# Recognition of lactoylglutathione lyase by a nanobody

This site on lactoylglutathione lyase poses a problem of mixed chemistry. Its strands display aromatic and aliphatic side chains among histidines, glutamates and a lysine, and its loops add further charges. A binder must cover the nonpolar surface while compensating the polar groups it takes out of water.

The binder is a 113-residue nanobody with three recognition loops, CDR1 to CDR3. All structures and binding effects described here are predictions, and none has been measured.

Target sequence: MINKIHKIGIVTDNIEDAVDFYTQKLGLKVTERFSNEGDEDYVFLDAGGIILELMPQRTMGVAPGVHHISFKVDNLGIATQRLREQGVSITKEPIDVGGDTGISLSFFEGPNNLNLQLYSREERTT

Starting nanobody: DVQLQASGGGSVQAGGSLRLSCVASQNIPYDAVLGWYRQVPGSQRERVALIYYRLISYAGSVEGRFTISRDNAKNSIYLQMNNLKPEDSAVYYCRAWDTGAYWGQGTQVTVSS

A model of the two together, with the target as the first chain:
């Protein structure tokens, strides 16, 4: 079911300080920055093929720390249904967010109310 | 509960433009899947556009003519509709998809030939 960790999201109270730490002290490289108008940046770093996503606390409105872990699966619908059948709390039902690109995601709650995500990307013909 | 209010509908001639707005009652979470849907009486609601982070997708029938956007400072999402066609006539709804699907009231768009 799970192929690999896709992404780890981390909330920080100072985006640029965190970027400086991960780039300067750990040698990671920024692969993307994103912000909506009026928001601080979200910053994505490559960590050996896994994405570290730095998320601004002001926008997120939660305590700093690891916010979620995203797991890559081959088929999101099947994986989500299997979790549901095992009694896992699905907190966000499967949504196709990539349209024709086949990007889909769902969210579920792990032990200690951990925020977890399933991610898949399938090439689609329709 | 986040409440969403769609507005900006109206009547236009084919080829015209409209901009729909959807204002949320609270800050929209960064991880919200935000979108526009439309419904013609007697049919199911169809997805028109979605935005999640940097990912944007459109229905094939509107691609190149419609643009979804998000303004977090105003807790709003928008749908810019250009080159409108009679088949775009529908009630348009906005949706924020987080821990509870919620449909607000729609706004009517009528495109005359």
């Amino acid at each position: 079911m799970i192929n690999k960790i896709h992404k780890i999201g981390i909330v920080t109270d100072n985006i640029e300080d965190a970027v400086d730490f991960y780039t300067q002290k750990l040698g990671l490289k920024v692969t993307e920055r994103f912000s909506n108008e009026g928001d601080e940046d979200y910053v994505f770093l490559d960590a050996g093929g896994i994405i570290l996503e730095l998320m601004p606390q002001r926008t997120m409105g939660v305590a700093p720390g690891v916010h979620h872990i995203s797991f890559k699966v081959d088929n999101l619908g099947i994986a989500t249904q299997r979790l549901r059948e095992q009694g896992v709390s699905i907190t966000k039902e499967p949504i196709d967010v990539g349209g024709d690109t086949g990007i889909s995601l769902s969210f579920f709650e792990g032990p200690n109310n951990l925020n977890l995500q399933l991610y898949s990307r399938e090439e689609r013909t329709t | 509960d986040v409440q969403l209010q769609a507005s900006g509908g109206g009547s236009v001639q084919a080829g015209g433009s409209l901009r729909l707005s959807c204002v949320a009652s609270q800050n929209i979470p960064y991880d919200a899947v935000l979108g526009w849907y439309r419904q013609v009486p007697g049919s199911q609601r169809e997805r028109v556009a979605l935005i999640y982070y940097r990912l944007i997708s459109y229905a094939g029938s509107v691609e190149g003519r419609f643009t979804i956007s998000r303004d977090n400072a105003k807790n709003s999402i928008y749908l810019q509709m250009n080159n409108l066609k009679p088949e775009d006539s529908a009630v348009y709804y906005c949706r924020a998809w987080d821990t509870g699907a919620y449909w607000g009231q729609g706004t009517q768009v009528t495109v005359s030939s």

Numbering runs sequentially along each chain and follows no antibody scheme. Each mutant is made from, and compared with, the best design so far, called the reference.

## Mutant 1

With S to P at position 57 and A to D at position 101, the predicted interface is far better than that of the starting reference. In CDR2, serine touches only target G98, whereas the proline ring also lies against V97 and T101. Binder position 101 makes no steady contact in either form. The nanobody shifts, bringing its Y30 onto target F34 and away from M60 and H67. Neither mutation can be credited alone, and both are carried forward.

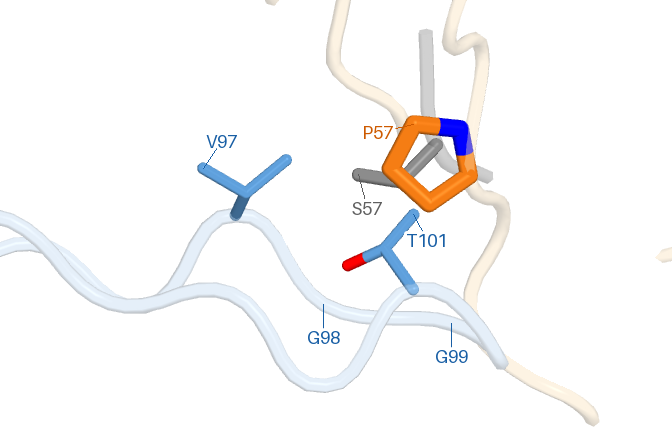
S to P at position 57, with the old side chain gray, the new one orange, and target V97, G98, G99 and T101 blue. Each close-up shows one of several predicted models, with close polar atoms joined by dashes; some don't hold up in repeat predictions, and the text doesn't count them.

## Mutant 2

The mutation is Y to E at position 53, and the result is a nanobody predicted to bind more loosely than the reference. Tyrosine rests on target F34 and F44 and hydrogen-bonds to target E53. Glutamate exchanges these contacts for a salt bridge to target K7, which in this setting apparently does not repay the loss. Tyrosine stays.

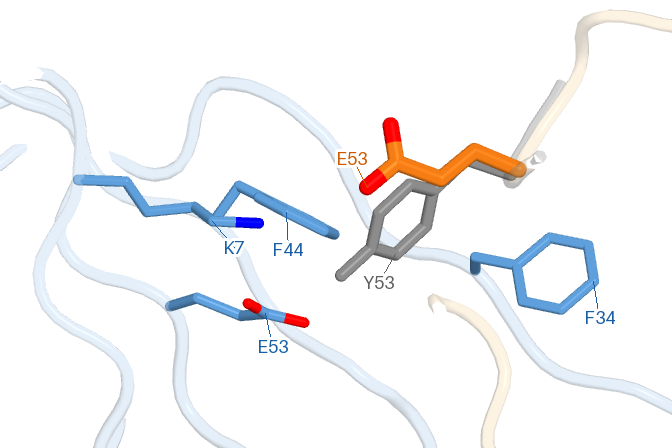
Y to E at position 53, beside target K7, F34, F44 and E53.

## Mutant 3

The mutant with Y to P at position 30 is predicted to perform far worse than the reference and is dropped. This CDR1 tyrosine lies against target F34 and Y42, and its backbone hydrogen-bonds to the latter. Proline has neither an aromatic ring nor a backbone NH, which may matter in this version of the interface, but no reliable pose emerges to confirm it.

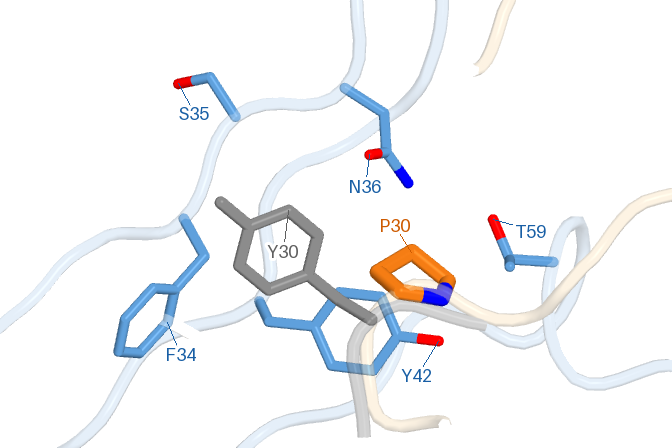
Y to P at position 30, laid onto the reference pose near target F34 and Y42.

## Mutant 4

For Y to P at position 53, P to S at position 57 and W to E at position 97, the computed interface is far worse than that of the reference, which stands. The mutant cannot be placed with confidence. It lacks the rings of binder Y53 and W97, the latter a CDR3 residue spread over target K92, I95, L105, S106 and F107. Lost nonpolar burial is a plausible cause.

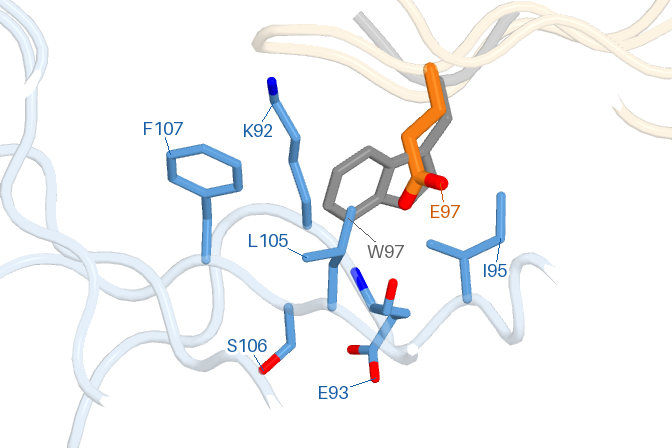
W to E at position 97, laid onto the reference pose near target K92, I95, L105 and F107.

## Mutant 5

Here P to S at position 29 joins D to A at position 101, and predicted binding is far looser than that of the reference. Binder P29 leans on the target's helical T59 and M60, while binder D101 has no steady partner. Serine might loosen CDR1, but without a dependable pose the two effects cannot be separated. Neither mutation is kept.

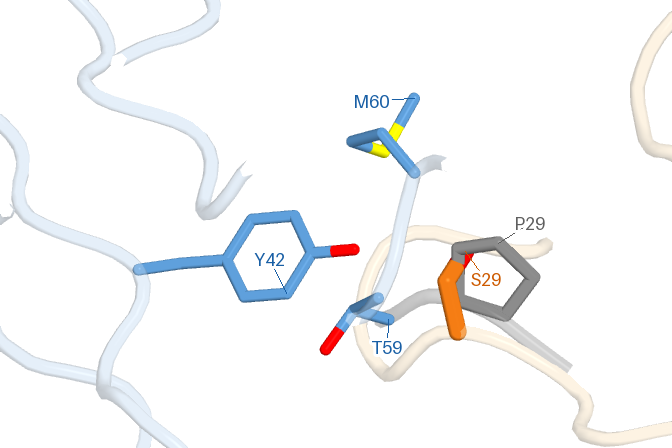
P to S at position 29, laid onto the reference pose near target Y42, T59 and M60.

## Mutant 6

A mutant combining Y to P at position 30, D to E at position 31, Y to A at position 52 and Y to W at position 53 is expected to perform far worse than the reference. The original residues together cover target F34, Y42, F44, M55, V97 and L105. Altering CDR1 and CDR2 at once probably disturbs too much of this surface, although the mutant's placement is uncertain. The set is discarded.

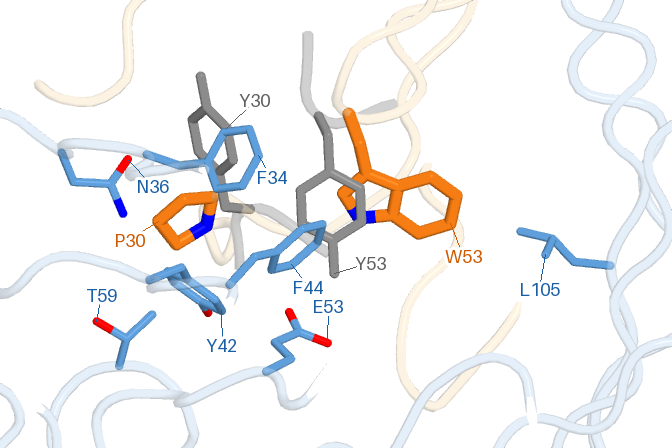
Y to W at position 53 and Y to P at position 30, laid onto the reference pose near target F34, Y42 and F44.

## Mutant 7

The modelled interface for P to N at position 57 with D to T at position 98 is worse than that of the reference, so neither is retained. Asparagine hydrogen-bonds to target D96, but binder R47 loses its salt bridge to that residue, so the new bonds may bring no net gain. Position 98 holds target K92 through its backbone with either side chain.

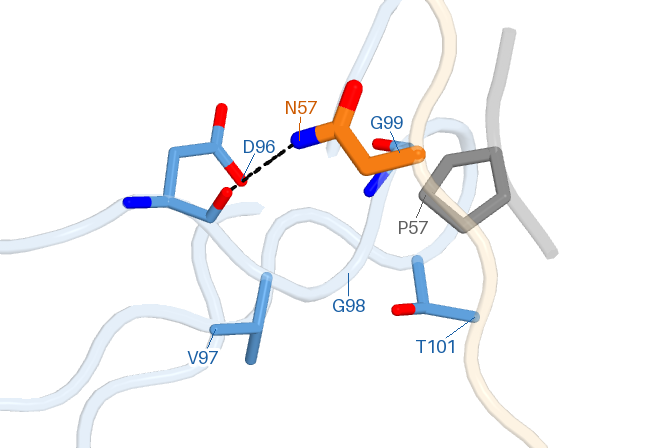
P to N at position 57, beside target D96, V97, G98, G99 and T101.

## Mutant 8

The mutations are Y to W at position 30, Y to W at position 52, Y to R at position 53 and D to R at position 98, and the product is predicted to bind far more loosely than the reference. No convincing pose is found. The larger rings may fit poorly where the tyrosines meet target F34, Y42, V97 and L105, and the arginines could be repelled by target K7 and K92. The reference is unchanged.

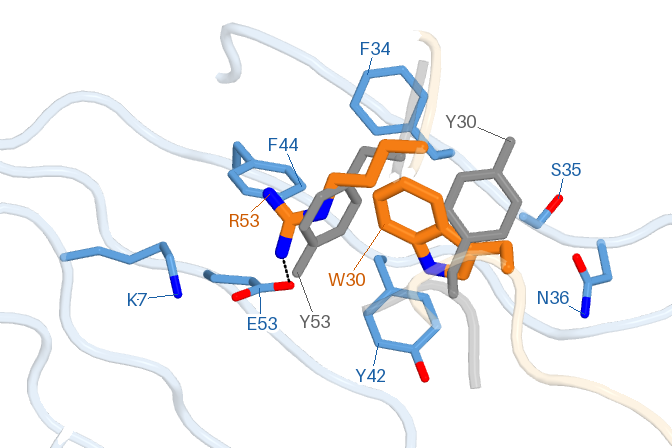
Y to W at position 30 and Y to R at position 53, with target K7, F34, Y42, F44 and E53.

## Mutant 9

The mutant bearing Y to E at position 53, I to T at position 56, R to N at position 95 and G to K at position 100 is predicted to outperform the reference, and all four are carried forward. Their own contacts do little to explain this. Binder E53 only grazes target K7 and F44, binder N95 leaves target I95 and brushes K92, and the other two have no steady partner.

The pose shifts, however. Binder Y30 reaches target F44, and binder D31 forms a salt bridge with target K7, though close to the like charge of target E53. This rearrangement may be why a glutamate that is unfavorable alone is accommodated here.

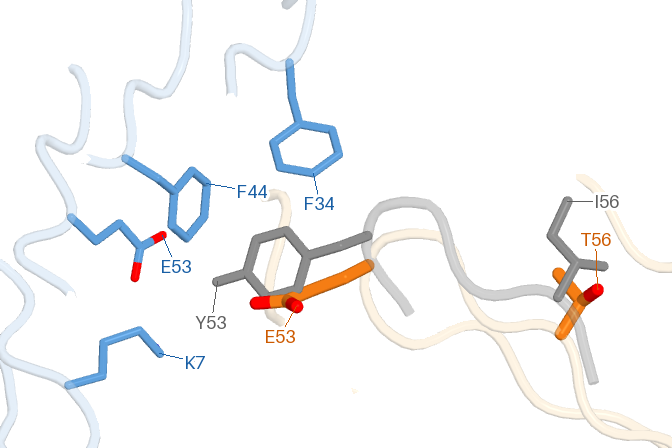
Y to E at position 53 and I to T at position 56, with target K7, F34, F44 and E53.

## Mutant 10

With Y to P at position 30, R to S at position 54 and T to R at position 99, the predicted interface is better than that of the reference. Proline preserves the packing against target F34, Y42 and F44 without the backbone hydrogen bond. Serine replaces a salt bridge to target E32 with a hydrogen bond. Where threonine scarcely reaches target N115, arginine lies along it and bonds to target H67. Binder N27 also gains hydrogen bonds to target N36 and Y42.

All three mutations are kept. The contrast with mutant 3 suggests that the value of proline at position 30 depends on the rest of the binder.

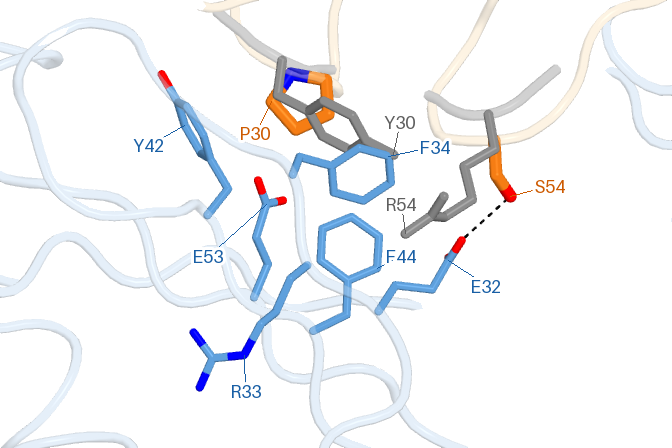
Y to P at position 30 and R to S at position 54, with target E32, F34, Y42 and F44.

## Mutant 11

Under evaluation are E to Y at position 53, S to R at position 54, P to S at position 57 and D to A at position 101, and expected binding is far looser than that of the reference. All four restore starting residues, yet the pose becomes uncertain. In the reference, binder E53 and D101 now form salt bridges with target K7 and K92 respectively, and losing both may contribute. The reversions are rejected.

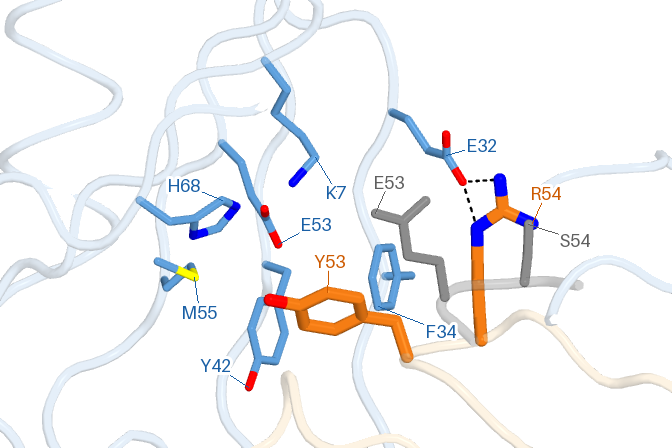
E to Y at position 53 and S to R at position 54, with target K7, E32, F34 and E53.

## Mutant 12

The mutant with D to E at position 31, L to R at position 50, R to Y at position 99 and D to Y at position 101 is computed to perform far worse than the reference and is set aside. The nanobody shifts, and its residue 31 leaves target K7 and H68 for F107 and N115. Binder R50 bonds to the backbone of target D96 but gives up V97. Neither tyrosine finds a steady partner, so the links to target H67 and K92 also disappear. These lost polar anchors probably outweigh the new contacts.

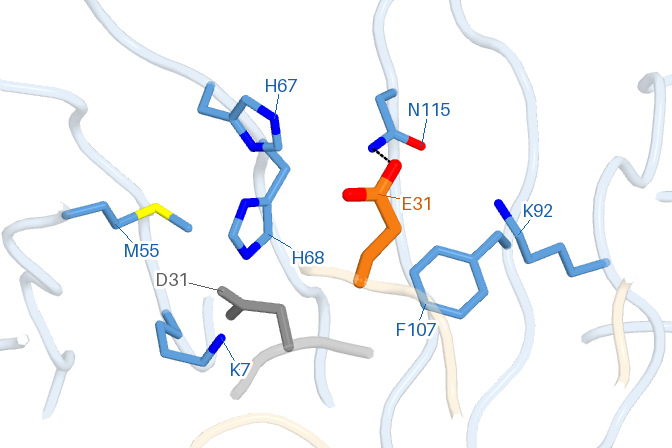
D to E at position 31, with target K7, H68, F107 and N115.

## Mutant 13

For S to D at position 54, the predicted interface is worse than that of the reference. Serine hydrogen-bonds to target E32, whereas aspartate sets a negative charge beside that carboxylate. Repulsion is the likely cost despite added packing on target F34, and binder N75 also loses its bond to target E37. Serine remains.

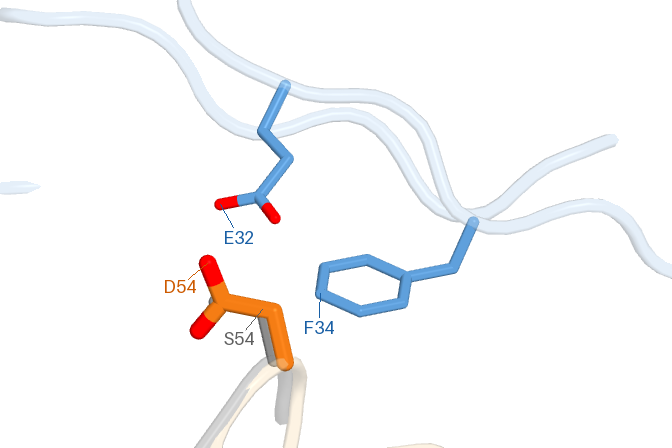
S to D at position 54, beside target E32 and F34.

## Mutant 14

The mutations P to M at position 30, S to L at position 54 and W to Y at position 97 yield a nanobody predicted to bind more loosely than the reference. Methionine keeps target F34 and Y42 but loses F44. Leucine touches target E32 without being able to hydrogen-bond to it. Tyrosine retains the tryptophan's packing partners and adds a bond to target T91. Binder N27 loses its bonds to target N36 and Y42, so the cost may lie in CDR1 or at position 54. None of the three is adopted here.

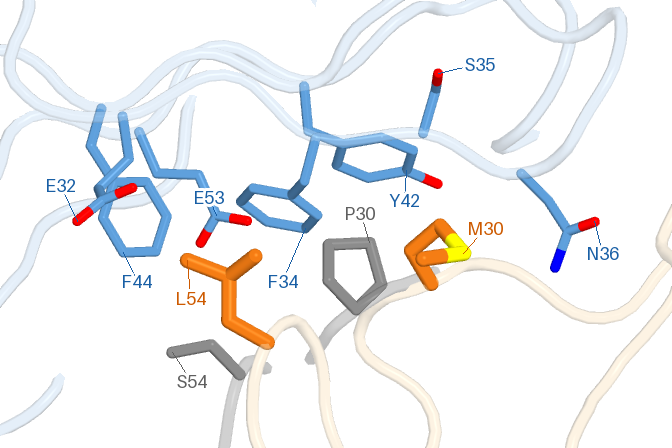
P to M at position 30 and S to L at position 54, with target E32, F34, Y42 and F44.

## Mutant 15

The mutant with P to S at position 57 is expected to perform better than the reference, and replaces it. Proline by now touches only target V97. Serine keeps that contact and adds a hydrogen bond to the backbone of target D96, the probable source of the gain. This undoes half of mutant 1, showing why an early mutation is worth revisiting once the pose has moved.

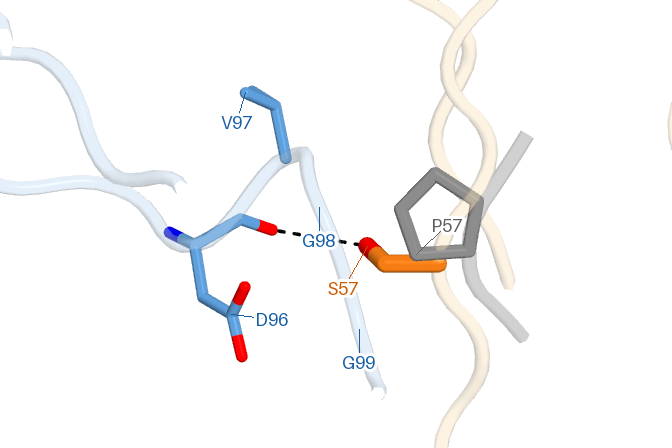
P to S at position 57, beside target D96, V97, G98 and G99.

## Mutant 16

With P to S at position 29, P to F at position 30, W to F at position 97 and D to I at position 101, the modelled interface is far worse than that of the reference, which is retained. In a shifted pose, binder S29 loses target Y42, and binder F30 leaves target F34 and Y42 for M55, M60, H67 and H68. Binder F97 no longer reaches target T91 or F107, and isoleucine cannot maintain the salt bridge to target K92. Both CDR1 and CDR3 appear to lose their seating.

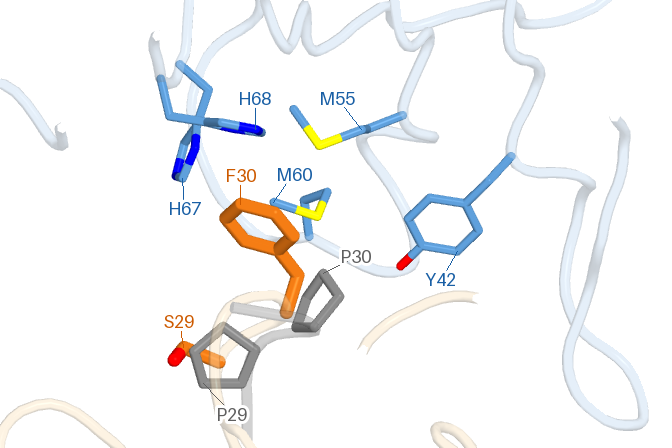
P to F at position 30 and P to S at position 29, with the old binder laid onto the new pose near target Y42, M55, M60, H67 and H68.

## Mutant 17

Here D to E at position 31 accompanies R to L at position 99, and predicted binding is far looser than that of the reference. Glutamate preserves the aspartate's charge but not its bonds to target K7 and H68, and only skims M55, M60 and H67. Leucine still touches target N115 but cannot bond to H67. Polar contacts seem to be surrendered with little packing in return, and the pair is dropped.

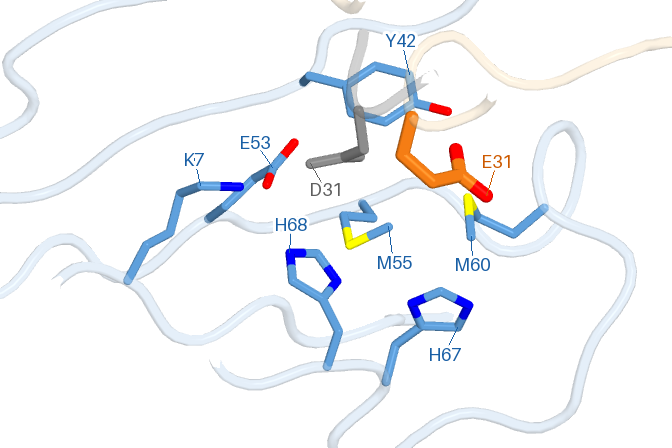
D to E at position 31, with target K7, M55, M60, H67 and H68.

## Mutant 18

The mutant carrying D to W at position 31 and W to Y at position 97 is predicted to perform better than the reference, and both mutations are kept. Binder W31 forgoes the salt bridge to target K7 and spreads across H67, H68, F107, N115 and Q117. The change also removes one negative charge near target E53, although binder E53 now approaches that residue and binder R99 loses its bond to target H67.

Binder Y97 again adds a hydrogen bond to target T91. Broad burial of the new indole plausibly repays the lost polar contacts, but neither mutation is tested alone.

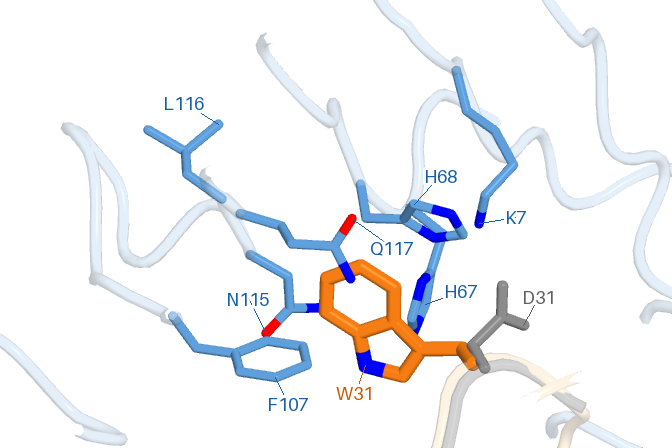
D to W at position 31, with target K7, H67, H68, F107, N115 and Q117.

## Mutant 19

For S to R at position 54 with Y to E at position 97, the computed interface is far worse than that of the reference. Each gains a salt bridge, arginine with target E32 and glutamate with target K92. Yet position 97 loses target T91 and F107, and binder N27 loses target N36, Y42 and T59. The ion pairs apparently cannot replace the aromatic packing and CDR1 contacts, and neither mutation is kept.

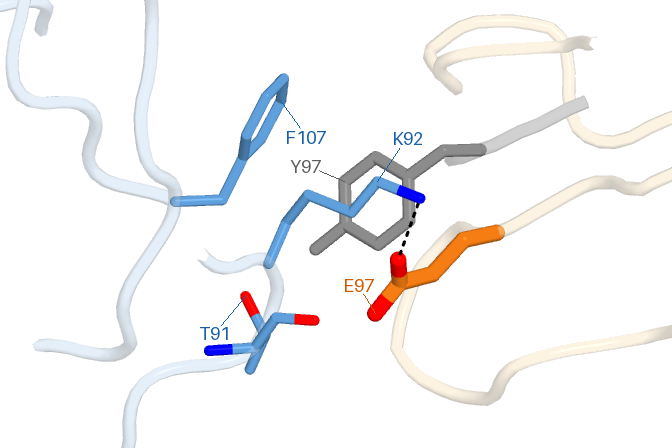
Y to E at position 97, beside target T91, K92 and F107.

## The resulting interface

Mutant 18 is the best design overall, with a confidently modelled interface and far better predicted binding than the starting nanobody.

Final sequence: DVQLQASGGGSVQAGGSLRLSCVASQNIPPWAVLGWYRQVPGSQRERVALIYESLTSYAGSVEGRFTISRDNAKNSIYLQMNNLKPEDSAVYYCNAYDRKDYWGQGTQVTVSS

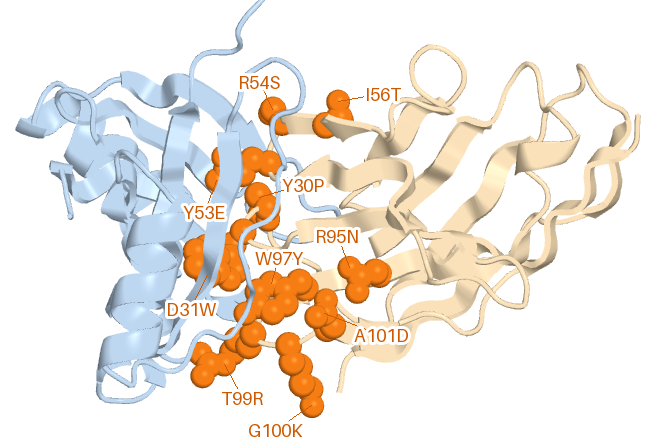
The whole final complex, with the target pale blue, the binder pale orange and side chains that differ from the start as orange spheres.

The predictions favor a binder that covers the target's strands with rings. In CDR1, P29 and P30 lie over target F34, Y42 and M60, and W31 covers the patch around target H67, H68 and F107. An aromatic residue at position 97, here tyrosine, spans target T91, K92 and F107. Binder V33, L50, Y52 and L55 supply nonpolar surface for target I95, V97, I103 and L105.

Around this core, the models prefer closely matched polar groups. Small hydroxyl side chains at binder positions 54 and 57 suit target E32 and the backbone of D96. Acids at binder positions 53 and 101 pair with target K7 and K92. Binder N27 hydrogen-bonds to target N36 and Y42, and binder R99 to target N113 and N115.

The predictions disfavor an acid at position 54 and, on the evidence of combined mutations, glutamate at 31 or 97, serine at 29 and removal of the acid at 101. A new salt bridge is no assurance of improvement when it costs aromatic packing. Preferences at positions 30, 53 and 57 vary with the surrounding design, so each is best judged in the pose it will occupy.